The target was UvsY: MDLNDLKEQLEADMKIDATKLQWEALNNPVVYSKWLRIYSEAKRETIALEAKKKKAMKNRLDFYTNRSDDWCRAEYEKSELKVVMAADDEILPLDTKIAYYQMVMDFAGRALDIVKSRGFAIKNAIELRMLESGR

The starting design was a 69-residue minibinder: SDLLRAIEIYLNKIERKGVVNPDKIETLEALAAYLERAAREEEDPEDREIARELLERARRVIERIRRAQ

Co-folded model of the target and the binder:
């Protein structure tokens, strides 16, 4: 899931063909459904990564407090553990992936709002056409 | 940001090693991808500058690993 590709897709999805306003109005829920799916997939990945991080945190804490078979040689103070855990070889990659999927969720969530506004833009365009035709 | 500080601490550690294990390349590429986005999109200008510095450092480590292969 590439954020730059999603930005390009949203830009394309925002176009409204004024010669096909009825179709655009009927299709807007389909565009909304696409972006809802993207949001839900990113949320699902985030949840899975958070669960994986919880397991890693337990295992790495046991390692740093010498409560596992494969234990840390260095003795860390309690005040140091937060920093050591945050920069851990197993935890840090998970945090960067979580941060990335959160960026995707934020983007897709905002895209949902824009697609809703697009629906109103289509409605307004239809109303203007009716007024201009002397309906 | 807490994540940028954690990345810095990680890079400090891996940069000290004379020979970096090639299996770290996947992790480093994930860090670089995040840092590229942070350098553009973080609200705080200081965080954007830190992300740029860390990105350059991560890329140098990746290049060093690839040359050793």
């Amino acid at each position: 899931m590439d954020l730059n590709d999603l930005k390009e897709q949203l830009e394309a999805d925002m176009k409204i063909d004024a010669t096909k306003l009825q179709w655009e109005a009927l299709n807007n829920p389909v565009v909304y459904s696409k972006w809802l799916r993207i949001y839900s997939e990113a949320k699902r990945e985030t949840i899975a990564l958070e669960a994986k991080k919880k397991k890693a945190m337990k295992n790495r804490l046991d390692f740093y407090t010498n409560r596992s078979d494969d234990w840390c040689r260095a003795e860390y103070e309690k005040s140091e553990l937060k920093v050591v855990m945050a920069a851990d070889d197993e935890i840090l990659p998970l945090d960067t992936k979580i941060a990335y999927y959160q960026m995707v969720m934020d983007f897709a969530g905002r895209a949902l709002d824009i697609v809703k506004s697009r629906g109103f833009a289509i409605k307004n365009a239809i109303e203007l056409r009716m007024l201009e035709s002397g309906r | 940001s807490d994540l940028l500080r954690a990345i810095e601490i990680y890079l400090n550690k891996i940069e000290r090693k004379g020979v970096v294990n090639p299996d770290k390349i996947e992790t480093l590429e994930a860090l670089a991808a995040y840092l590229e986005r942070a350098a553009r999109e973080e609200e705080d200008p200081e965080d954007r500058e830190i992300a740029r510095e860390l990105l350059e450092r991560a890329r140098r480590v990746i290049e060093r690993i690839r040359r050793a292969q």

The site was a mostly helical surface of UvsY. The binder's first helix lay against target A86, A87, L92, D95 and T96, and against D89 in a loop. Its second helix shared D89, L92 and T96 and continued over target P93, A99, Y100 and M103 to K7. Nothing was tested at the bench; all structures and binding effects were model predictions.

The first mutant combined Y10Q and T27S. In the starting design, which served as the baseline, binder Y10 rested on target D89 and L92, and binder T27 on target P93. The pair was predicted to diminish binding sharply, and the binder could not be placed reliably. Both mutations removed nonpolar surface near the D89 loop, a plausible cause, though their separate effects were unknown.

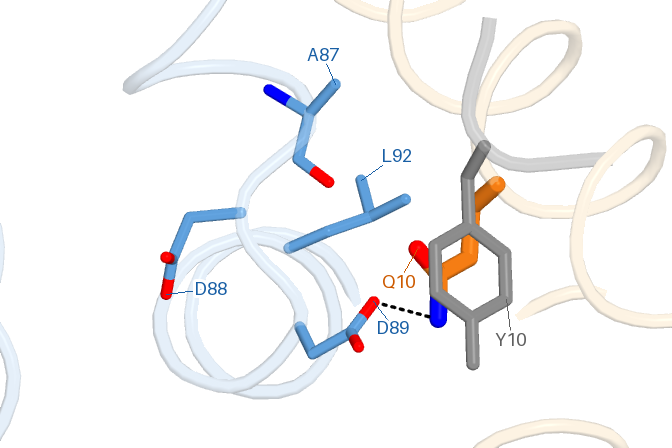
Y10Q beside target A87, D88, D89 and L92, with the old side chain in gray, the new one in orange and target residues in blue. The close-ups each come from a single predicted structure, whose polar contacts are dashed; the text counts only contacts that most of the models share.

Y34A and R40N changed a binder tyrosine that covered target T96, A99 and M103 and an arginine that only grazed target N4. This mutant was predicted to bind far more weakly, with no dependable bound structure. Losing the broad aromatic ring seemed a likelier cause than losing the arginine's marginal contact.

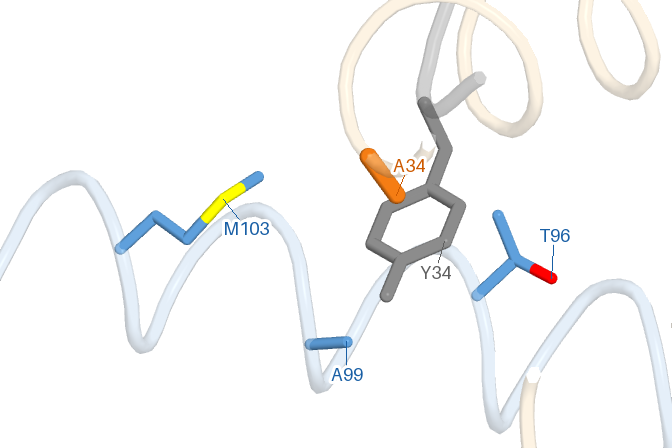
Y34A with target T96, A99 and M103.

Y10F removed the hydroxyl from the ring lying on target D89 and L92, while K24L replaced a lysine that formed a salt bridge with D89. Together they were predicted to diminish binding greatly, and the binder's position became uncertain. Keeping the ring was not enough here, perhaps because neither new side chain could offer the aspartate a polar partner.

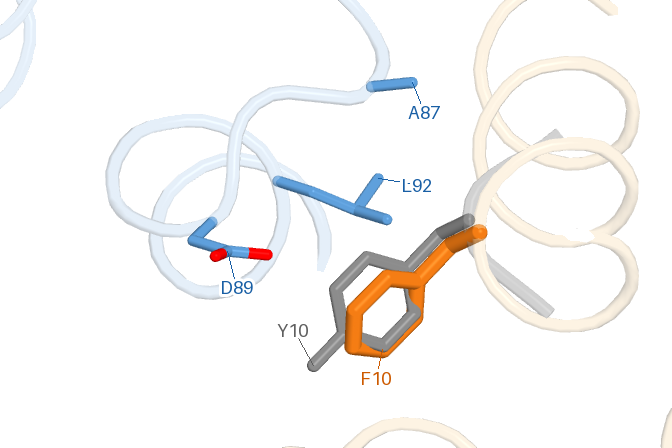
Y10F overlaid on the baseline pose, near target A87, D89 and L92.

I7F and E41F put phenylalanines in place of an isoleucine touching target L92 and a glutamate paired with target K7. The model predicted much weaker binding and gave no trustworthy complex. A ring may have been too bulky at binder position 7, and the other mutation removed the charge needed for the salt bridge.

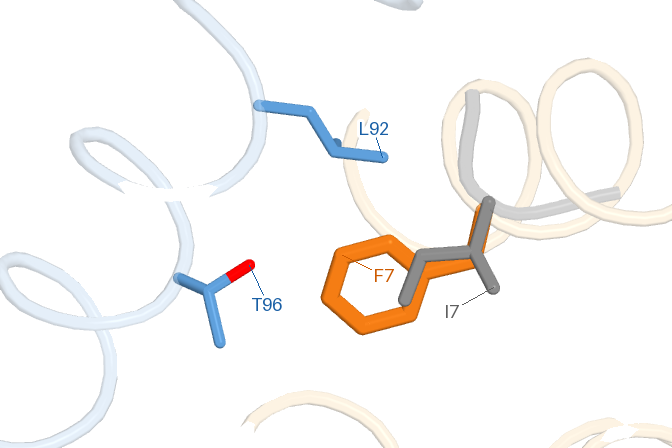
I7F next to target L92 and T96.

A6G came with R37Y. Binder A6 sat against target A86, and binder R37 lay along target Y100 and M103, hydrogen bonding to Y100. The mutant was predicted to bind more weakly. The glycine only brushed target A86, A87 and L92, the tyrosine kept M103 but lost Y100, and binder I7 came away from L92. Glycine may have loosened the first helix, while the rigid ring apparently could not reproduce arginine's polar contact.

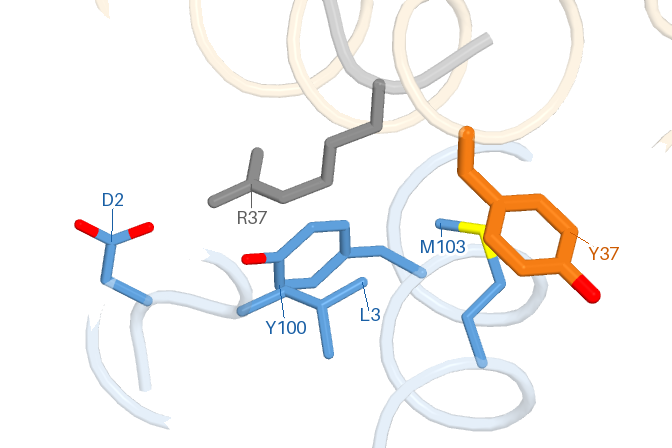
R37Y among target D2, L3, Y100 and M103.

Y10Q was then paired with K17Y, altering the tyrosine on target D89 and L92 and a binder loop lysine with no persistent target contact. The combination was predicted to diminish binding severely and left the bound arrangement unresolved. Y10Q had now fared alike with different partners, which pointed to the loss of the tyrosine without isolating it.

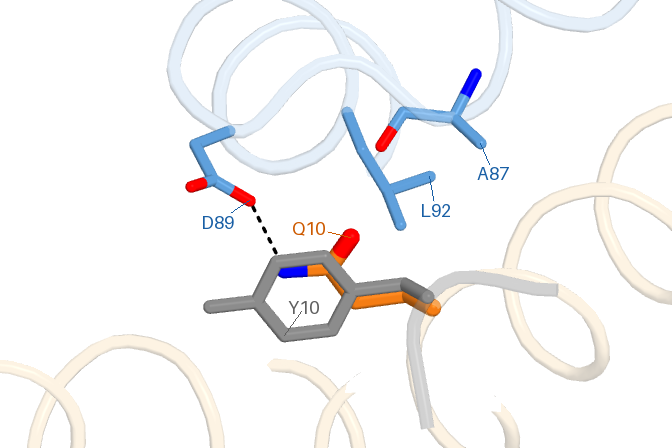
Y10Q with target A87, D89 and L92.

K24Y and E41Q replaced the binder residues that formed salt bridges with target D89 and K7, respectively. Weaker binding was predicted, so the starting design remained the baseline. The tyrosine hardly reached D89, and the glutamine leaned on target L3 instead of pairing with K7. These neutral contacts probably did not repay the lost charge pairs.

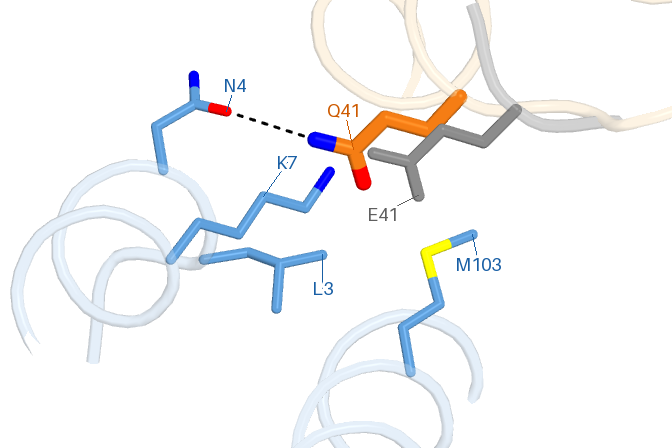
E41Q near target L3, N4, K7 and M103.

A30I and A33K enlarged two alanines on the binder's second helix. A30 had only skimmed target T96, and A33 had no regular partner. The mutant was predicted to bind more tightly and became the baseline. Binder I30 now fitted against target P93, T96 and K97, while binder K33 lay on target Y100. The branched isoleucine and the lysine's long aliphatic stem likely covered surface that alanine could not reach, although either might have supplied most of the gain.

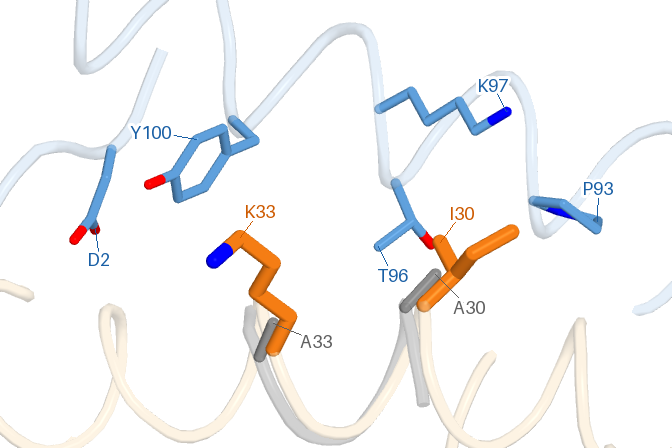
A30I and A33K with target D2, P93, T96, K97 and Y100.

E26R and E42A removed two binder glutamates: E26 had no stable target contact, and E42, in a loop, just touched target M103. These mutations were predicted to boost binding, and both were carried forward. The arginine sat near the like-charged target K97, the alanine made no lasting contact, and binder R37 stopped packing against target Y100. The contacts did not explain the improvement.

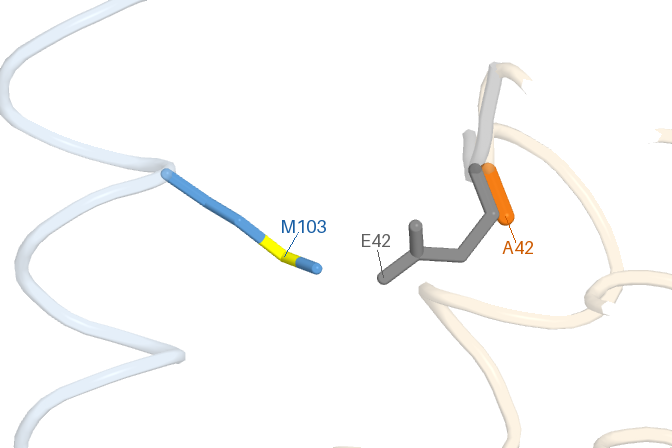
E42A beside target M103.

On this baseline, L3Y and E41Q changed the binder leucine resting on target D95 and T96 and the glutamate paired with target K7. The result was predicted to bind far more weakly. The new tyrosine hydrogen bonded to T96, but the glutamine found no steady partner. Binder A6 gained contact with target A87, binder Y10 with target P93, and binder K13 hydrogen bonded to the A87 backbone. Meanwhile binder I7, K24 and Y34 lost their hold on target L92, D89 and T96, respectively. Such scattered changes suggested that the binder had shifted, possibly to accommodate the ring.

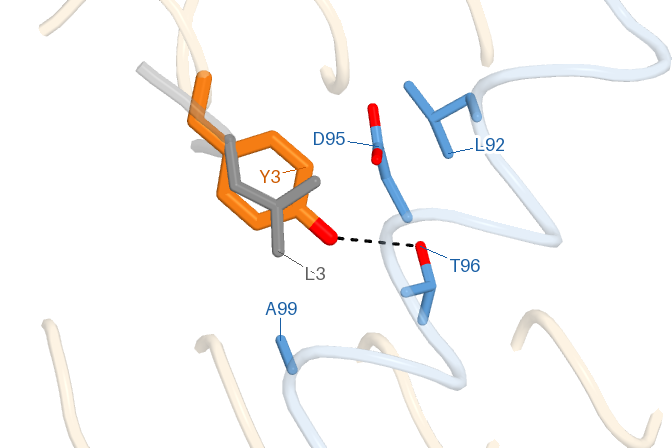
Binder L3Y among target L92, D95, T96 and A99.

K13V and E41R altered binder residues that, in the baseline, formed salt bridges with target D89 and K7, respectively. They were predicted to diminish binding strongly, and no reliable placement emerged. Valine could not pair with the aspartate, and arginine would have brought a positive charge toward the lysine, so poorer charge matching was a reasonable explanation.

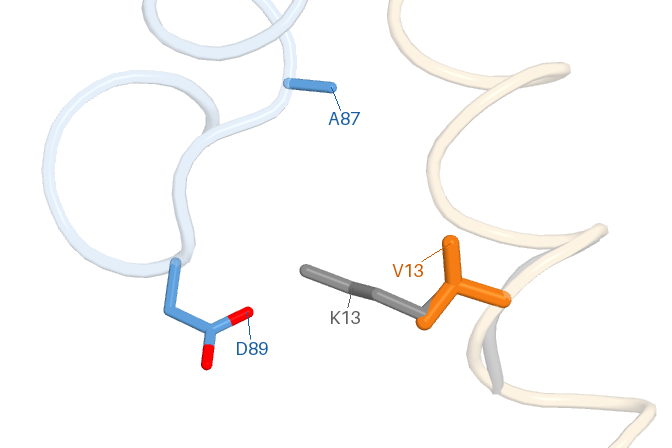
K13V superimposed on the baseline pose, with target A87 and D89.

T27I was tried with R37Q. Binder T27 touched target P93. Binder R37 by then lay against target L3 and M103 and hydrogen bonded to N4, but also sat close to the positive K7. This pair was predicted to boost binding and joined the baseline. The isoleucine contacted target D89 as well as P93. The glutamine kept the arginine's packing and its bond to N4, adding contact with target Y100 and a hydrogen bond to K7, although binder R40 now lay near that lysine. Fuller packing at the proline and the exchange of a repulsion for a hydrogen bond could each have helped.

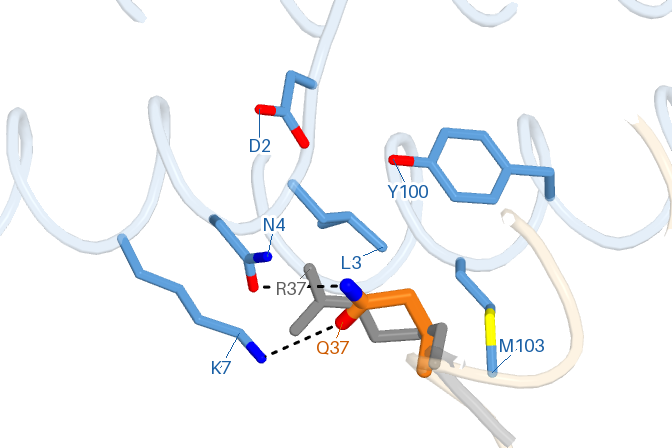
R37Q surrounded by target D2, L3, N4, K7, Y100 and M103.

I9S and Y34L shrank the binder isoleucine on target A87 and the tyrosine spanning target T96, A99 and M103. The mutant was predicted to bind much more weakly, and its interface could not be modelled with confidence. Serine offered little nonpolar surface, and leucine, though hydrophobic, may have lacked the reach and flat face of the ring.

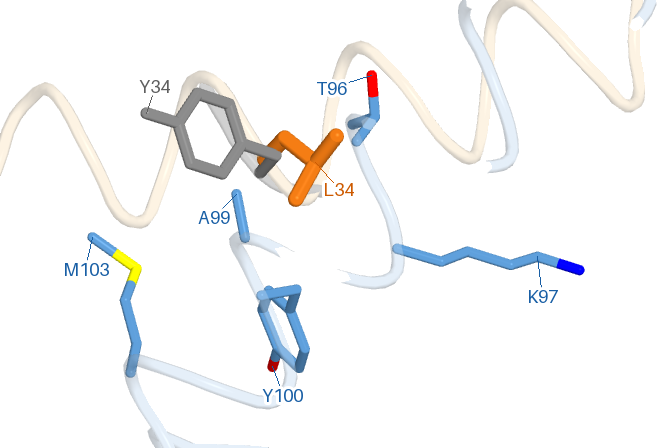
Y34L laid over the baseline pose, with target T96, K97, A99, Y100 and M103.

I9L reshaped the side chain on target A87, while Q37R put arginine back where glutamine had touched target L3, Y100 and M103 and hydrogen bonded to N4 and K7. Binding was predicted to diminish steeply, with no convincing docked structure. Renewed repulsion with K7 may have contributed, but earlier baselines had accommodated this arginine, so the altered branching at binder position 9 was also suspect.

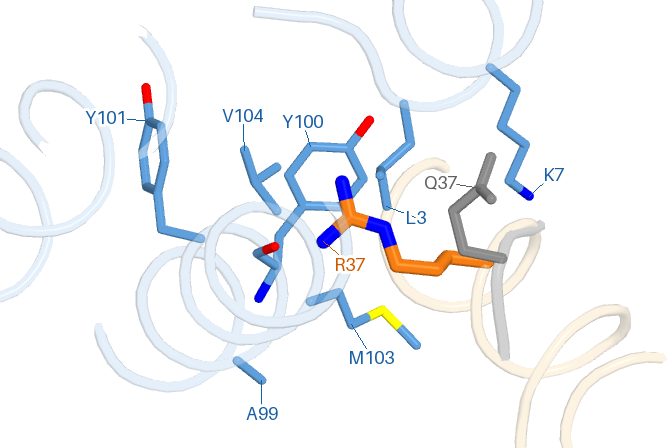
Q37R overlaid on the baseline pose, near target L3, K7, A99, Y100, Y101, M103 and V104.

L3N and I7Y both fell on the binder's first helix, where L3 met target D95 and T96 and I7 met target L92. The prediction was for far weaker binding, and the complex was too uncertain to interpret. A polar amide and a large ring probably suited this patch less well than the compact aliphatic pair.

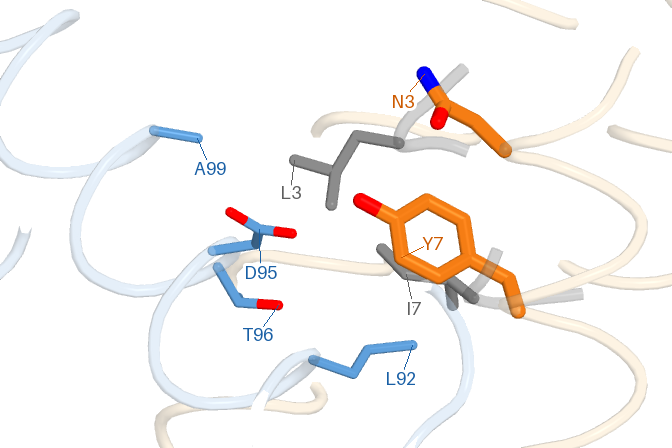
Binder L3N and I7Y with target L92, D95, T96 and A99.

Y10R and Q37R substituted arginines for the tyrosine on target D89 and L92 and the glutamine that engaged target L3, N4, K7, Y100 and M103. This mutant was predicted to bind much more weakly and had no well-defined position on the target. Arginine could in principle have paired with D89, but the loss of the ring, the positive charge near K7, or both seemed to outweigh any benefit.

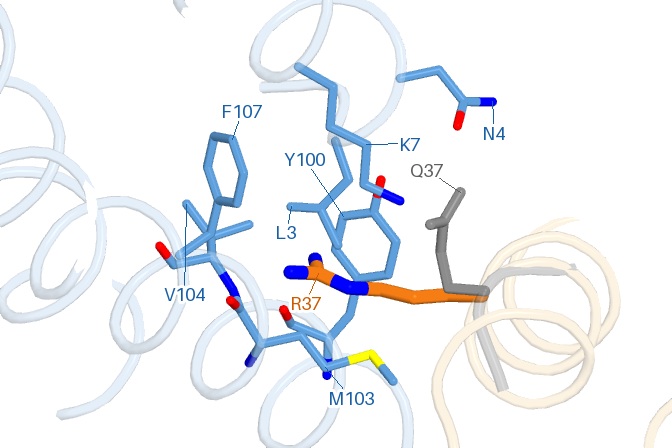
Q37R placed on the baseline pose, with target L3, N4, K7, Y100, M103, V104 and F107.

I7Y and R40N replaced the binder isoleucine on target L92 and the arginine lying near the like charge of target K7. The mutations were predicted to diminish binding greatly and were not kept. The new tyrosine lay against target L92 and T96 and hydrogen bonded to T96, while the asparagine had no consistent contact. Binder Y10 gained packing on target A87 and a hydrogen bond to D89, and binder Y34 reached target Y100. However, binder L3 left target T96, binder K13 lost its salt bridge to D89, and binder Q37 lost its bond to K7. The larger ring appeared to make its own contacts at the expense of the wider fit.

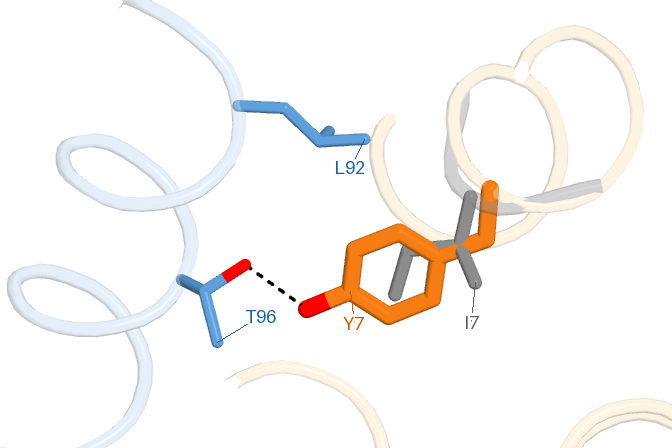
I7Y against target L92 and T96.

The best design overall carried E26R, T27I, A30I, A33K, R37Q and E42A. It was predicted to bind far more tightly than the starting design, and its interface was modelled with confidence.

Its sequence was: SDLLRAIEIYLNKIERKGVVNPDKIRILEILAKYLEQAAREAEDPEDREIARELLERARRVIERIRRAQ

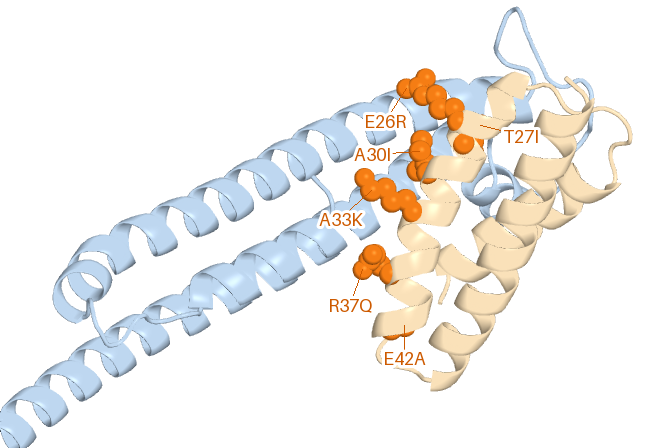
The whole final complex, with the target in pale blue, the binder in pale orange and the side chains that differ from the start as orange spheres.

Taken together, the predictions favored a continuous nonpolar strip running from target A86 and A87 across L92, P93 and T96 to M103. On the binder's first helix this meant aliphatic side chains at L3, I7 and I9, a small one at A6, and tyrosine at position 10. On the second it meant branched hydrophobic residues at I27, I30 and L31, an aromatic ring at Y34, and a long side chain at K33 to reach target Y100. Around that strip they favored matched polar groups: binder K13 and K24 facing target D89, binder E41 facing target K7, and a neutral amide at binder position 37 to hydrogen bond with target N4 and K7. Binder R26 and A42 accompanied a predicted gain but had no clear structural role.

The predictions disfavored mutants that put aromatic rings at binder positions 3 or 7, replaced Y10, Y34 or I9, removed the charged partners of target D89 and K7, or restored arginine at position 37. Because the mutations always came in pairs, these preferences were inferences, best supported where a position behaved alike with several partners, as binder I7, Y10 and E41 did. The approach the predictions favored was to preserve the established packing and salt bridges, enlarge small residues on the second helix that fell short of the target, and offer target K7 a hydrogen bond acceptor.